# Changing a nanobody against a Devosia DUF6894 domain-containing protein

Target sequence: MPRYFFHVVNGEFLPDAEGMEIDALDRVKAEAIRVAGEMIRDQGFKLWQTGRYDMYVVDEQNRTQLKLSFEAEDLTGELSGEPDTAMKGTG

Starting nanobody, numbered sequentially along its chain: QWQLVESGGGLVQAGGSLRLSCTASGFTVSTTLMGWYRQTAGNEREWVAFILSDGITLYADSVKGRFTISRDNAKNTVYLQMNSLKPEDTAVYYCAALGPGPRGSGSYTTYWGQGTPVTVSS

In silico complex, binder last:
Amino acid sequence: MPRYFFHVVNGEFLPDAEGMEIDALDRVKAEAIRVAGEMIRDQGFKLWQTGRYDMYVVDEQNRTQLKLSFEAEDLTGELSGEPDTAMKGTG
Amino acid sequence: QWQLVESGGGLVQAGGSLRLSCTASGFTVSTTLMGWYRQTAGNEREWVAFILSDGITLYADSVKGRFTISRDNAKNTVYLQMNSLKPEDTAVYYCAALGPGPRGSGSYTTYWGQGTPVTVSS
């Protein structure tokens, strides 16, 4: 049965030492979502500190099969009571 | 047996460049999760970069855009090109390979080189 490894980069590299045997790609995708969601939930403010969580799902030959990414951006400085130039740079 | 030999470290002025090399023996770099860590005195080793067999490269935020990891499969060697060096890049740089753990375990073993010192002066 194929084994997949769920390596994470969230300010640091967190290799998956064990991996998991999964025989269907849809199940690999479901597992990636479940694990990433649990890690982000359990690590609290870390995503706000790093701004990005990347998961690389890798097979036994170290070939990347899937990438799952989450971004966090704090926009509170751009919601002041007076207009400023912070949001106007997109033109 | 798995062995890693680093070279290319030295003293360089800020803004300069160095290329580190890591030559492997006992295994094939193209099928092994490999990369670079660095360590300053009194601190834990810090991840710098890794390369996957399909050519995907992973970098710590502090070096992204300045460092490039690559490999030469024919020479069984992994490289770290370090550009725009800063004094905070001063460290001992270690090549790392993730290989099989003890027989019957479900884990991996990290194999380390002896390290190559890099000093960046202002």
């Amino acid at each position: 049965m194929p084994r997949y490894f769920f390596h994470v980069v969230n300010g640091e590299f967190l290799p998956d030492a064990e991996g998991m045997e999964i025989d269907a790609l849809d199940r690999v995708k479901a597992e990636a979502i479940r694990v990433a969601g649990e890690m982000i939930r359990d690590q609290g403010f870390k995503l706000w500190q790093t701004g990005r969580y990347d998961m690389y799902v890798v097979d036994e030959q170290n070939r990347t099969q899937l990438k799952l990414s989450f971004e966090a951006e704090d926009l509170t400085g751009e919601l002041s009571g007076e207009p400023d130039t912070a949001m106007k740079g997109t033109g | 047996q798995w062995q890693l030999v680093e070279s290319g470290g030295g003293l360089v002025q800020a803004g300069g460049s160095l290329r580190l090399s890591c030559t492997a023996s006992g295994f094939t770099v193209s099928t092994t999760l490999m990369g670079w860590y660095r360590q300053t005195a009194g601190n834990e080793r810090e991840w710098v970069a890794f390369i996957l067999s399909d050519g995907i490269t992973l970098y710590a935020d502090s070096v992204k855009g300045r460092f490039t990891i690559s490999r030469d499969n024919a020479k069984n060697t992994v490289y770290l090109q370090m550009n725009s060096l800063k004094p905070e890049d001063t460290a001992v740089y270690y090549c790392a390979a993730l290989g099989p753990g003890p027989r019957g375990s479900g884990s991996y073993t990290t194999y380390w080189g002896q390290g190559t010192p890099v000093t960046v002066s202002s």

None of these binders was made or tested; their structures and binding effects are all computed predictions.

## L33->N + D54->S

Q: Does L33->N + D54->S do anything to binding at all?

A: Yes, it is predicted to weaken it. In the starting design, L33 rests against target H7 and F13, and D54 hydrogen-bonds to the backbone of target T64. The mutant cannot be placed reliably, so the loss of those contacts is only a possible explanation.

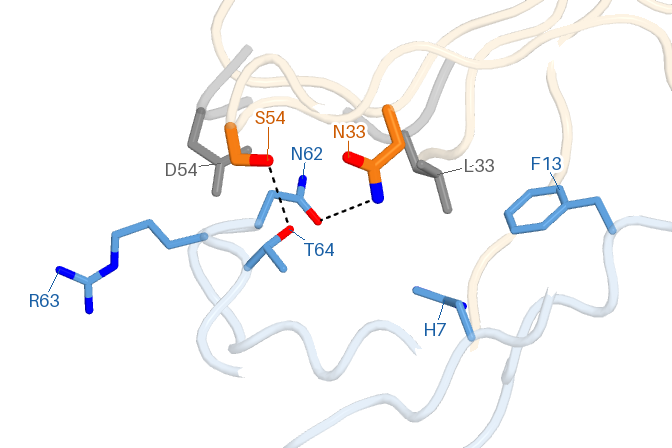
L33->N + D54->S, with old side chains in gray, new ones in orange, and target H7, F13, N62 and T64 in blue. Dashes in these pictures mark polar contacts in a single prediction; the discussion ignores those that don't recur across predictions.

## L33->S + Y108->T

Q: Can the L33->S + Y108->T mutant out-bind the running best?

A: No, the prediction is a tie, so the starting design stays. S33 gives up target H7 and F13 and only grazes N62. T108 trades tyrosine's packing against target P15 and A17 for contact with F5 and hydrogen bonds to the A17 backbone. Gains and losses may cancel.

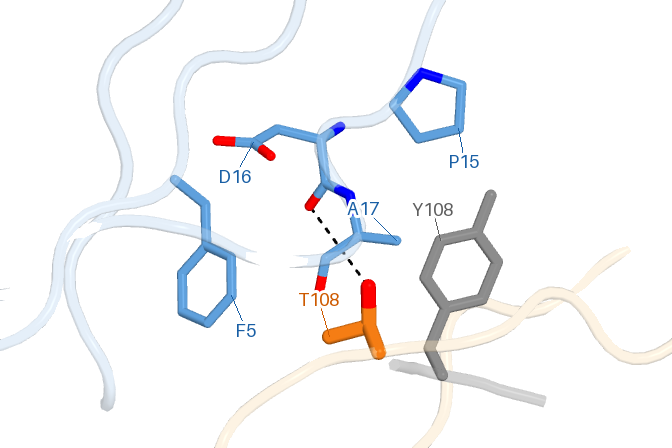
Y108->T beside target F5, P15, D16 and A17.

## L52->H + I56->K

Q: Does L52->H + I56->K represent an improvement in binding?

A: No, a predicted regression, with no dependable pose. Binder L52 brushes target T64, while I56 lies against Y56 and T64. A charged lysine may be a poor substitute for that compact nonpolar contact, though the histidine could also contribute.

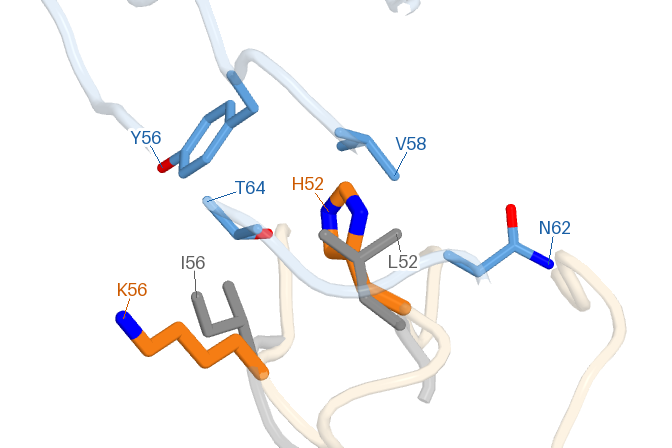
L52->H + I56->K overlaid on the earlier pose, near target Y56, V58 and T64.

## S53->T + D54->Y

Q: Does S53->T + D54->Y affect binding?

A: Yes, modelled binding weakens. Binder S53 and D54 hydrogen-bond to the target backbone at N62 and T64, respectively. An added methyl group and an aromatic ring may fit badly so close to the target's main chain, but the mutant's placement is uncertain.

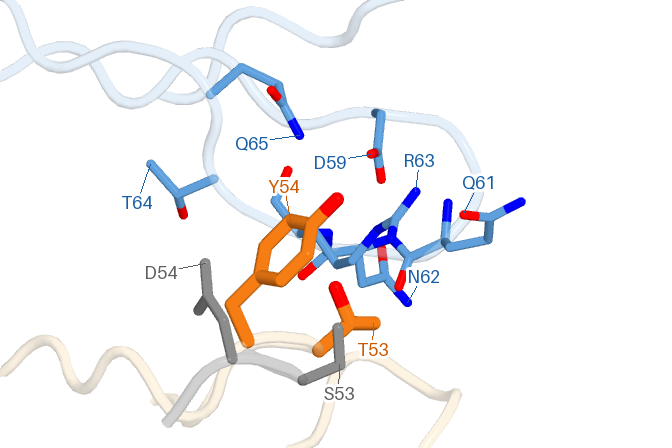
S53->T + D54->Y overlaid on the earlier pose, near target N62, R63 and T64.

## L98->F + Y108->S

Q: Can L98->F + Y108->S bind more tightly than the running best?

A: No, it ties in the prediction and is not kept. F98 retains leucine's contact with target P15 and also reaches F13. The small S108 still meets target A17 but loses P15, so added packing at one position may offset lost packing at the other.

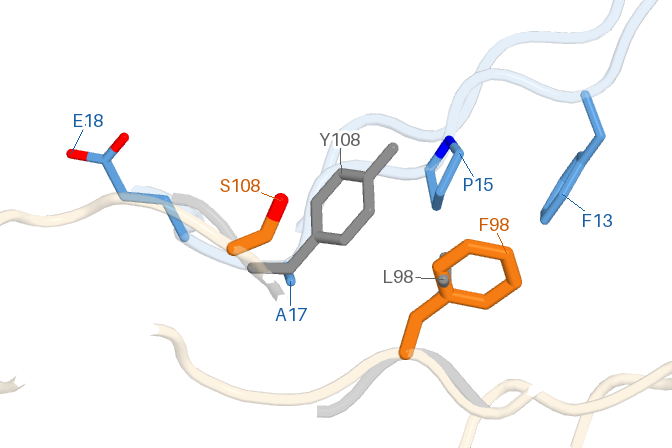
L98->F + Y108->S near target F13, P15 and A17, with the old binder overlaid on the new pose.

## D54->S + S107->R

Q: Is D54->S + S107->R an improvement?

A: No, it is a computed step backward. It removes the aspartate that bonds to target T64 and puts a long, charged side chain where S107 skims target A17. The new contacts are unclear, although another loss involving D54->S suggests that the aspartate matters.

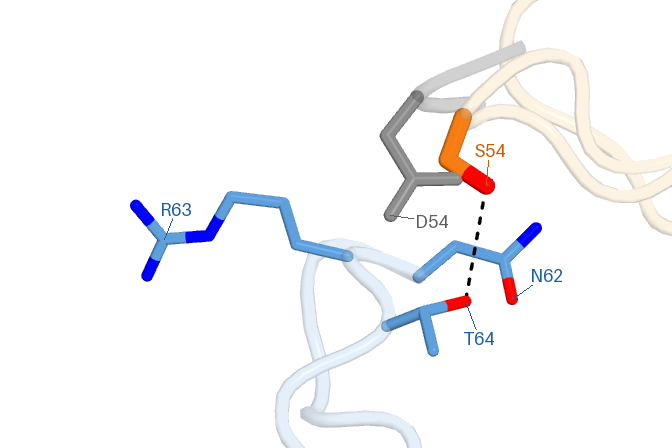
D54->S beside target N62, R63 and T64.

## L33->I + I56->M

Q: Does L33->I + I56->M make any difference to binding?

A: Yes, it is expected to weaken it. L33 packs against target H7 and F13, and I56 against target Y56 and T64. Both replacements stay hydrophobic, so shape may be the issue, but no trustworthy pose shows how.

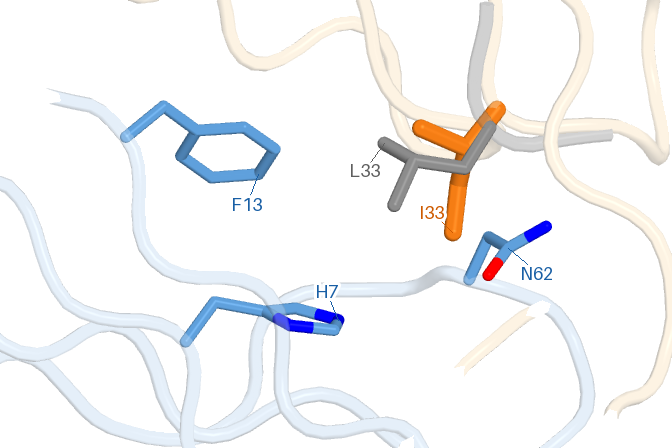
L33->I overlaid on the earlier pose, near target H7, F13 and N62.

## T32->V + S53->D

Q: Can the T32->V + S53->D mutant out-bind the running best?

A: No, it is predicted to fall short, and its position is unresolved. Binder T32 lightly touches target N62, while S53 bonds to that residue's backbone. Aspartate normally cannot donate a hydrogen bond as serine's hydroxyl can, which may break this link.

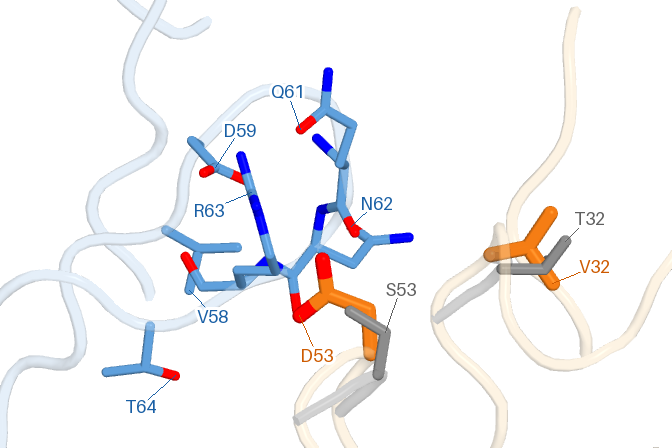
T32->V + S53->D overlaid on the earlier pose, near target D59, Q61 and N62.

## I56->Y + L98->T

Q: Does I56->Y + L98->T improve binding?

A: No, predicted binding declines. I56 sits against target Y56 and T64, and L98 against target P15. Tyrosine may crowd the first site while threonine offers less nonpolar surface to the second, though there is no reliable structure to check.

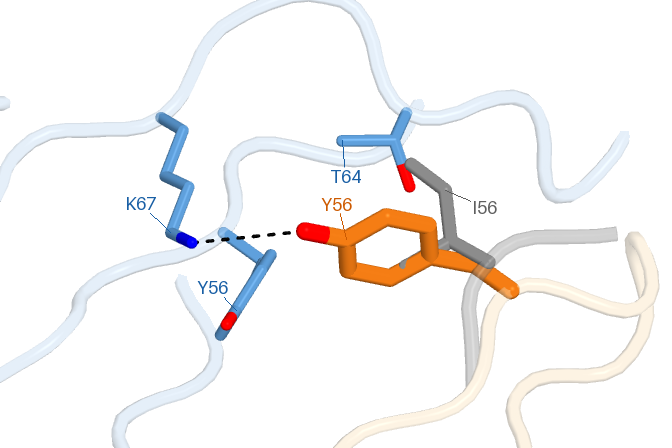
Binder I56->Y beside target Y56, T64 and K67.

## L52->T + S107->W

Q: Does L52->T + S107->W do anything to binding?

A: Yes, it weakens computed binding. Binder L52 and S107 make only glancing contact with target T64 and A17, respectively, and the mutant has no settled pose. The contacts do not explain this result.

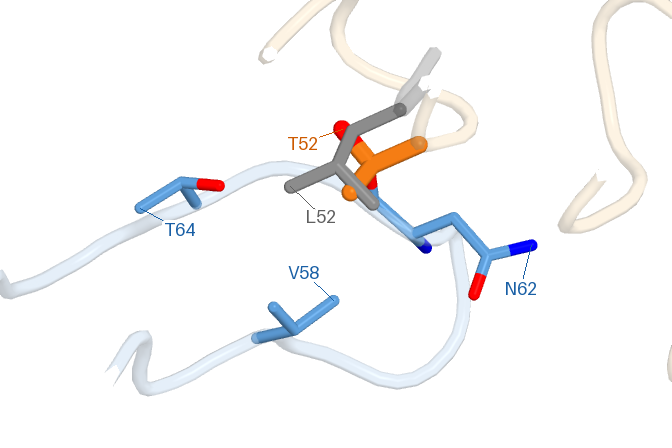
L52->T overlaid on the earlier pose, near target V58, N62 and T64.

## S53->F + L98->G

Q: Can S53->F + L98->G beat the running best?

A: No, its modelled binding falls short. Phenylalanine lacks the hydroxyl that S53 offers target N62, and glycine has no side chain to lay against target P15. Either loss could matter, but the new arrangement is uncertain.

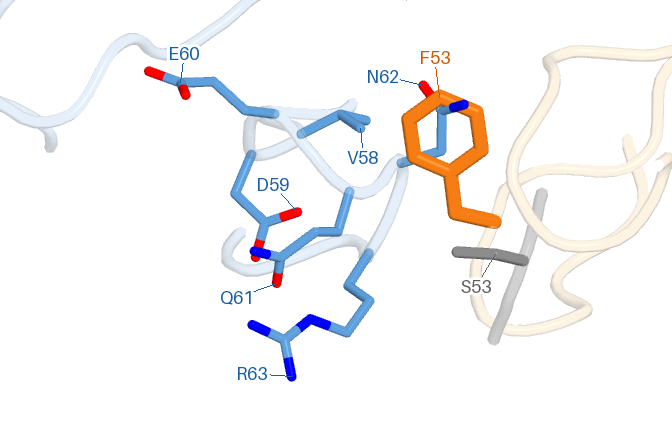
S53->F overlaid on the earlier pose, near target V58, Q61 and N62.

## L58->F + Y108->S

Q: Does the L58->F + Y108->S mutant represent an improvement?

A: No, a predicted regression without a clear pose. L58 nestles against target F13 and Y56, and Y108 against target P15 and A17. Since Y108->S ties when paired with L98->F, suspicion falls on the bulkier F58, although neither mutant isolates it.

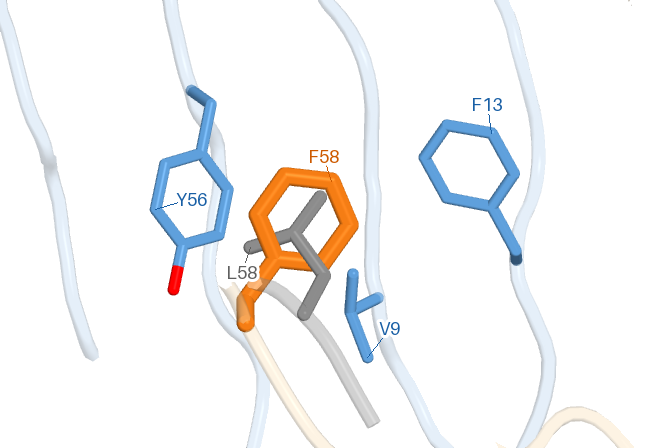
L58->F beside target V9, F13 and Y56.

## L33->I + Y108->M

Q: Does L33->I + Y108->M affect binding at all?

A: Yes, it greatly strengthens predicted binding, and this mutant becomes the running best. I33 packs against target N62 instead of H7 and F13. M108 leaves target P15, lies against F5 and A17, and forms a backbone-to-backbone hydrogen bond with A17.

Flexible methionine may let the main chains meet while supplying nonpolar packing. Neither change earns the credit alone, however: I33 also appears in a losing mutant with I56->M, and T108 makes similar contacts in a mutant that only ties.

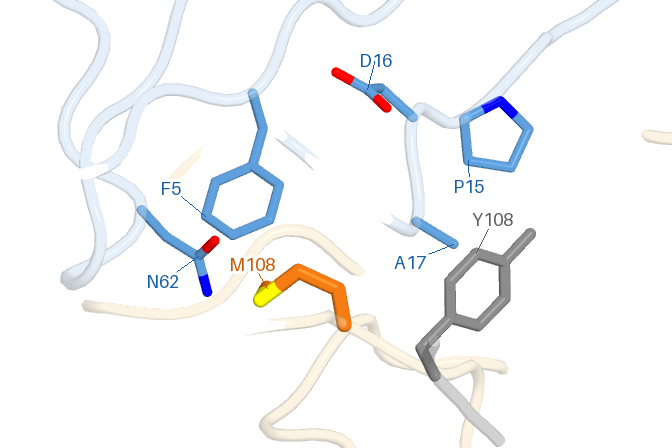
Y108->M beside target F5, P15 and A17.

## T32->S + G99->N

Q: Can the T32->S + G99->N mutant out-bind the running best?

A: Yes, it is predicted to, and both changes are carried forward alongside I33 and M108. S32 grazes target N62 as threonine does, and N99 brushes the same residue where glycine has no steady contact. Such faint contacts leave the gain unexplained.

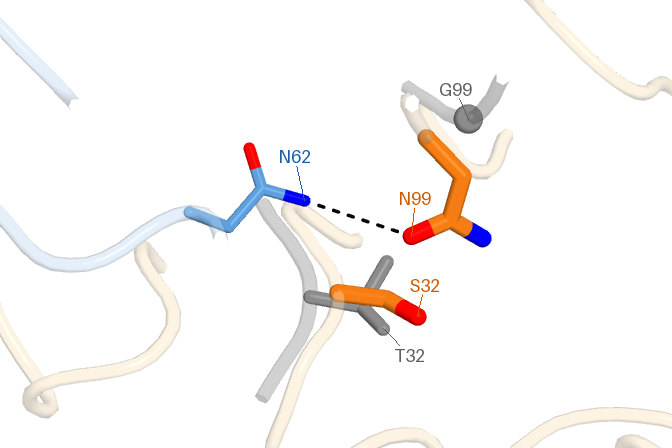
T32->S + G99->N beside target N62.

## L52->W + L58->W

Q: Is L52->W + L58->W an improvement in binding?

A: No, it is a large predicted regression. In the running best, L52 now packs against target Y56, while L58 meets both F13 and Y56. Two tryptophans may be too bulky for this aromatic patch, and the mutant finds no convincing placement.

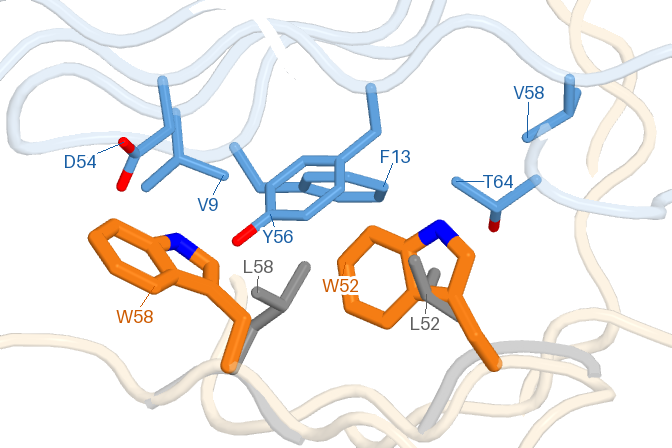
L52->W + L58->W overlaid on the earlier pose, near target V9, F13, Y56 and V58.

## L52->F + G106->Y

Q: Does L52->F + G106->Y have any effect on binding?

A: Yes, it sharply weakens modelled binding. F52 keeps target Y56 and adds F13 and V58, binder L58 gains target V9, and binder D54 bonds to the backbone of target T64. But Y106 lies against target E21, and glycine's backbone hydrogen bond to target R3 is gone. That bond, or glycine's flexibility, may be worth more than the added packing.

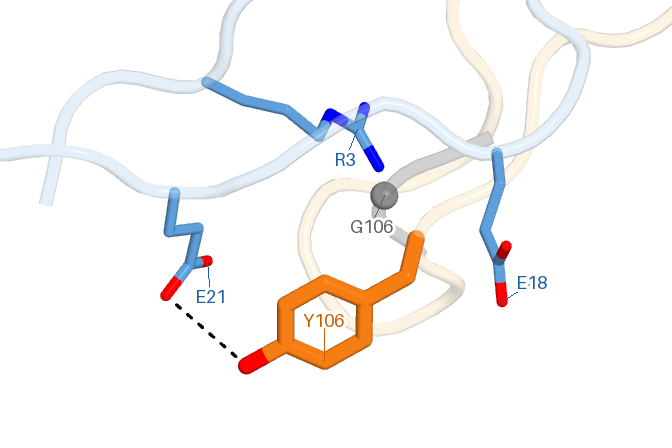
G106->Y beside target R3, E18 and E21.

## S32->I + D54->W

Q: Can S32->I + D54->W out-bind the running best?

A: No, it is expected to fall far short. S32 only skims target N62, but binder D54 hydrogen-bonds to target T64. Replacing that small acceptor with a large ring system is a plausible cause, though the mutant's contacts cannot be established.

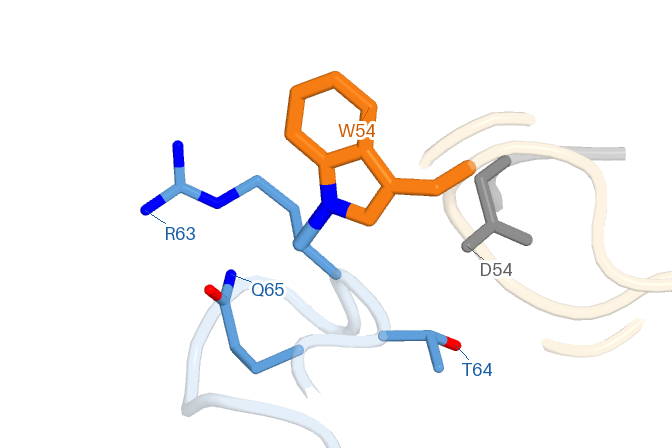
D54->W beside target R63, T64 and Q65.

## L58->F + S107->R

Q: Does L58->F + S107->R improve binding to the target?

A: No, computed binding is far worse. F58 adds target V9 to F13 and Y56, while R107 grazes only target A17, where serine also brushes F5 and E18.

The binder shifts: I33 trades target N62 for F13, S53 loses its bond to target N62, and L98 leaves target P15, although D54 gains a bond to the target's T64 backbone. Binder R103 also approaches target R3, so charge repulsion may compound the losses.

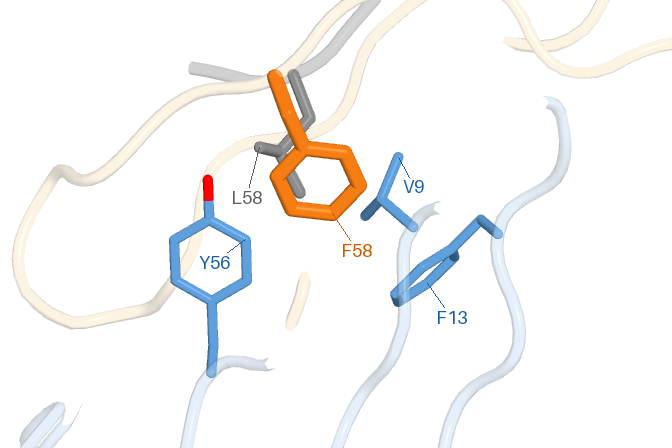
L58->F beside target V9, F13 and Y56.

## L52->H + S107->Y

Q: Does L52->H + S107->Y alter binding?

A: Yes, it is predicted to weaken it greatly. The binder adopts a different pose, with H52 away from target Y56, packing against F5 and A17 and bonding to the backbone of D16 and A17. Y107 loses serine's light contacts. The new bonds apparently fail to make up for the original arrangement.

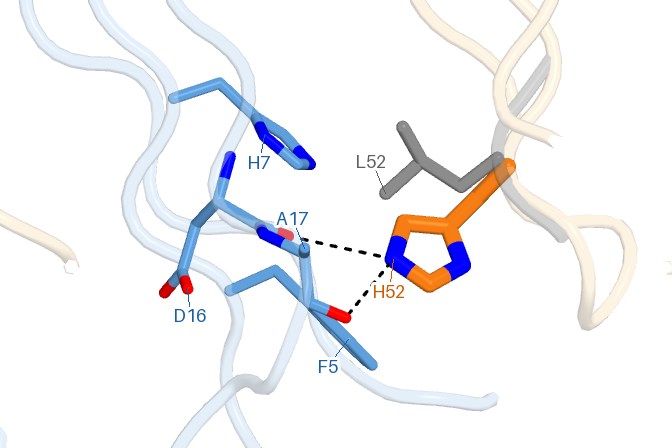
L52->H near target F5, H7, D16 and A17, with the old binder overlaid on the new pose.

## What this target wants from a binder

The best design overall carries T32->S + L33->I + G99->N + Y108->M. It is predicted to bind far better than the start, with moderate confidence in the modelled interface.

Final sequence: QWQLVESGGGLVQAGGSLRLSCTASGFTVSTSIMGWYRQTAGNEREWVAFILSDGITLYADSVKGRFTISRDNAKNTVYLQMNSLKPEDTAVYYCAALNPGPRGSGSMTTYWGQGTPVTVSS

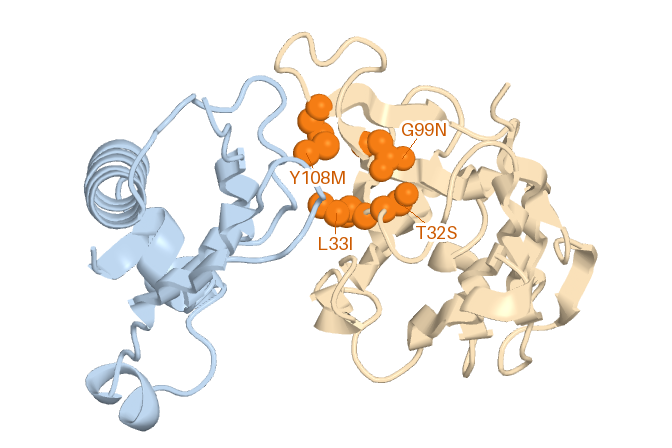
The final complex, with the target in pale blue, the binder in pale orange and the changed side chains as orange spheres.

The predictions favor a hydrophobic surface over target F13 and Y56. Binder W47 and F50 bring aromatic rings to F13, while L52, I56 and L58 bring medium-sized aliphatic side chains to Y56. Binder L98 spans target F13 and P15.

Along the target loop containing N62 and T64, they favor small hydrogen-bonding side chains at binder S53 and D54, supported by I33 packing and backbone bonds from T31 and L98. They also favor flexible, nonpolar M108 against target F5, H7 and A17, with its backbone bonded to A17, and glycine at binder position 106, bonded to target R3.

The predictions argue against aromatic replacements at binder positions 52, 56 and 58, replacing S53, D54 or I56, and large side chains at 106 or 107. Because every mutant pairs two changes, these preferences for individual positions remain inferences.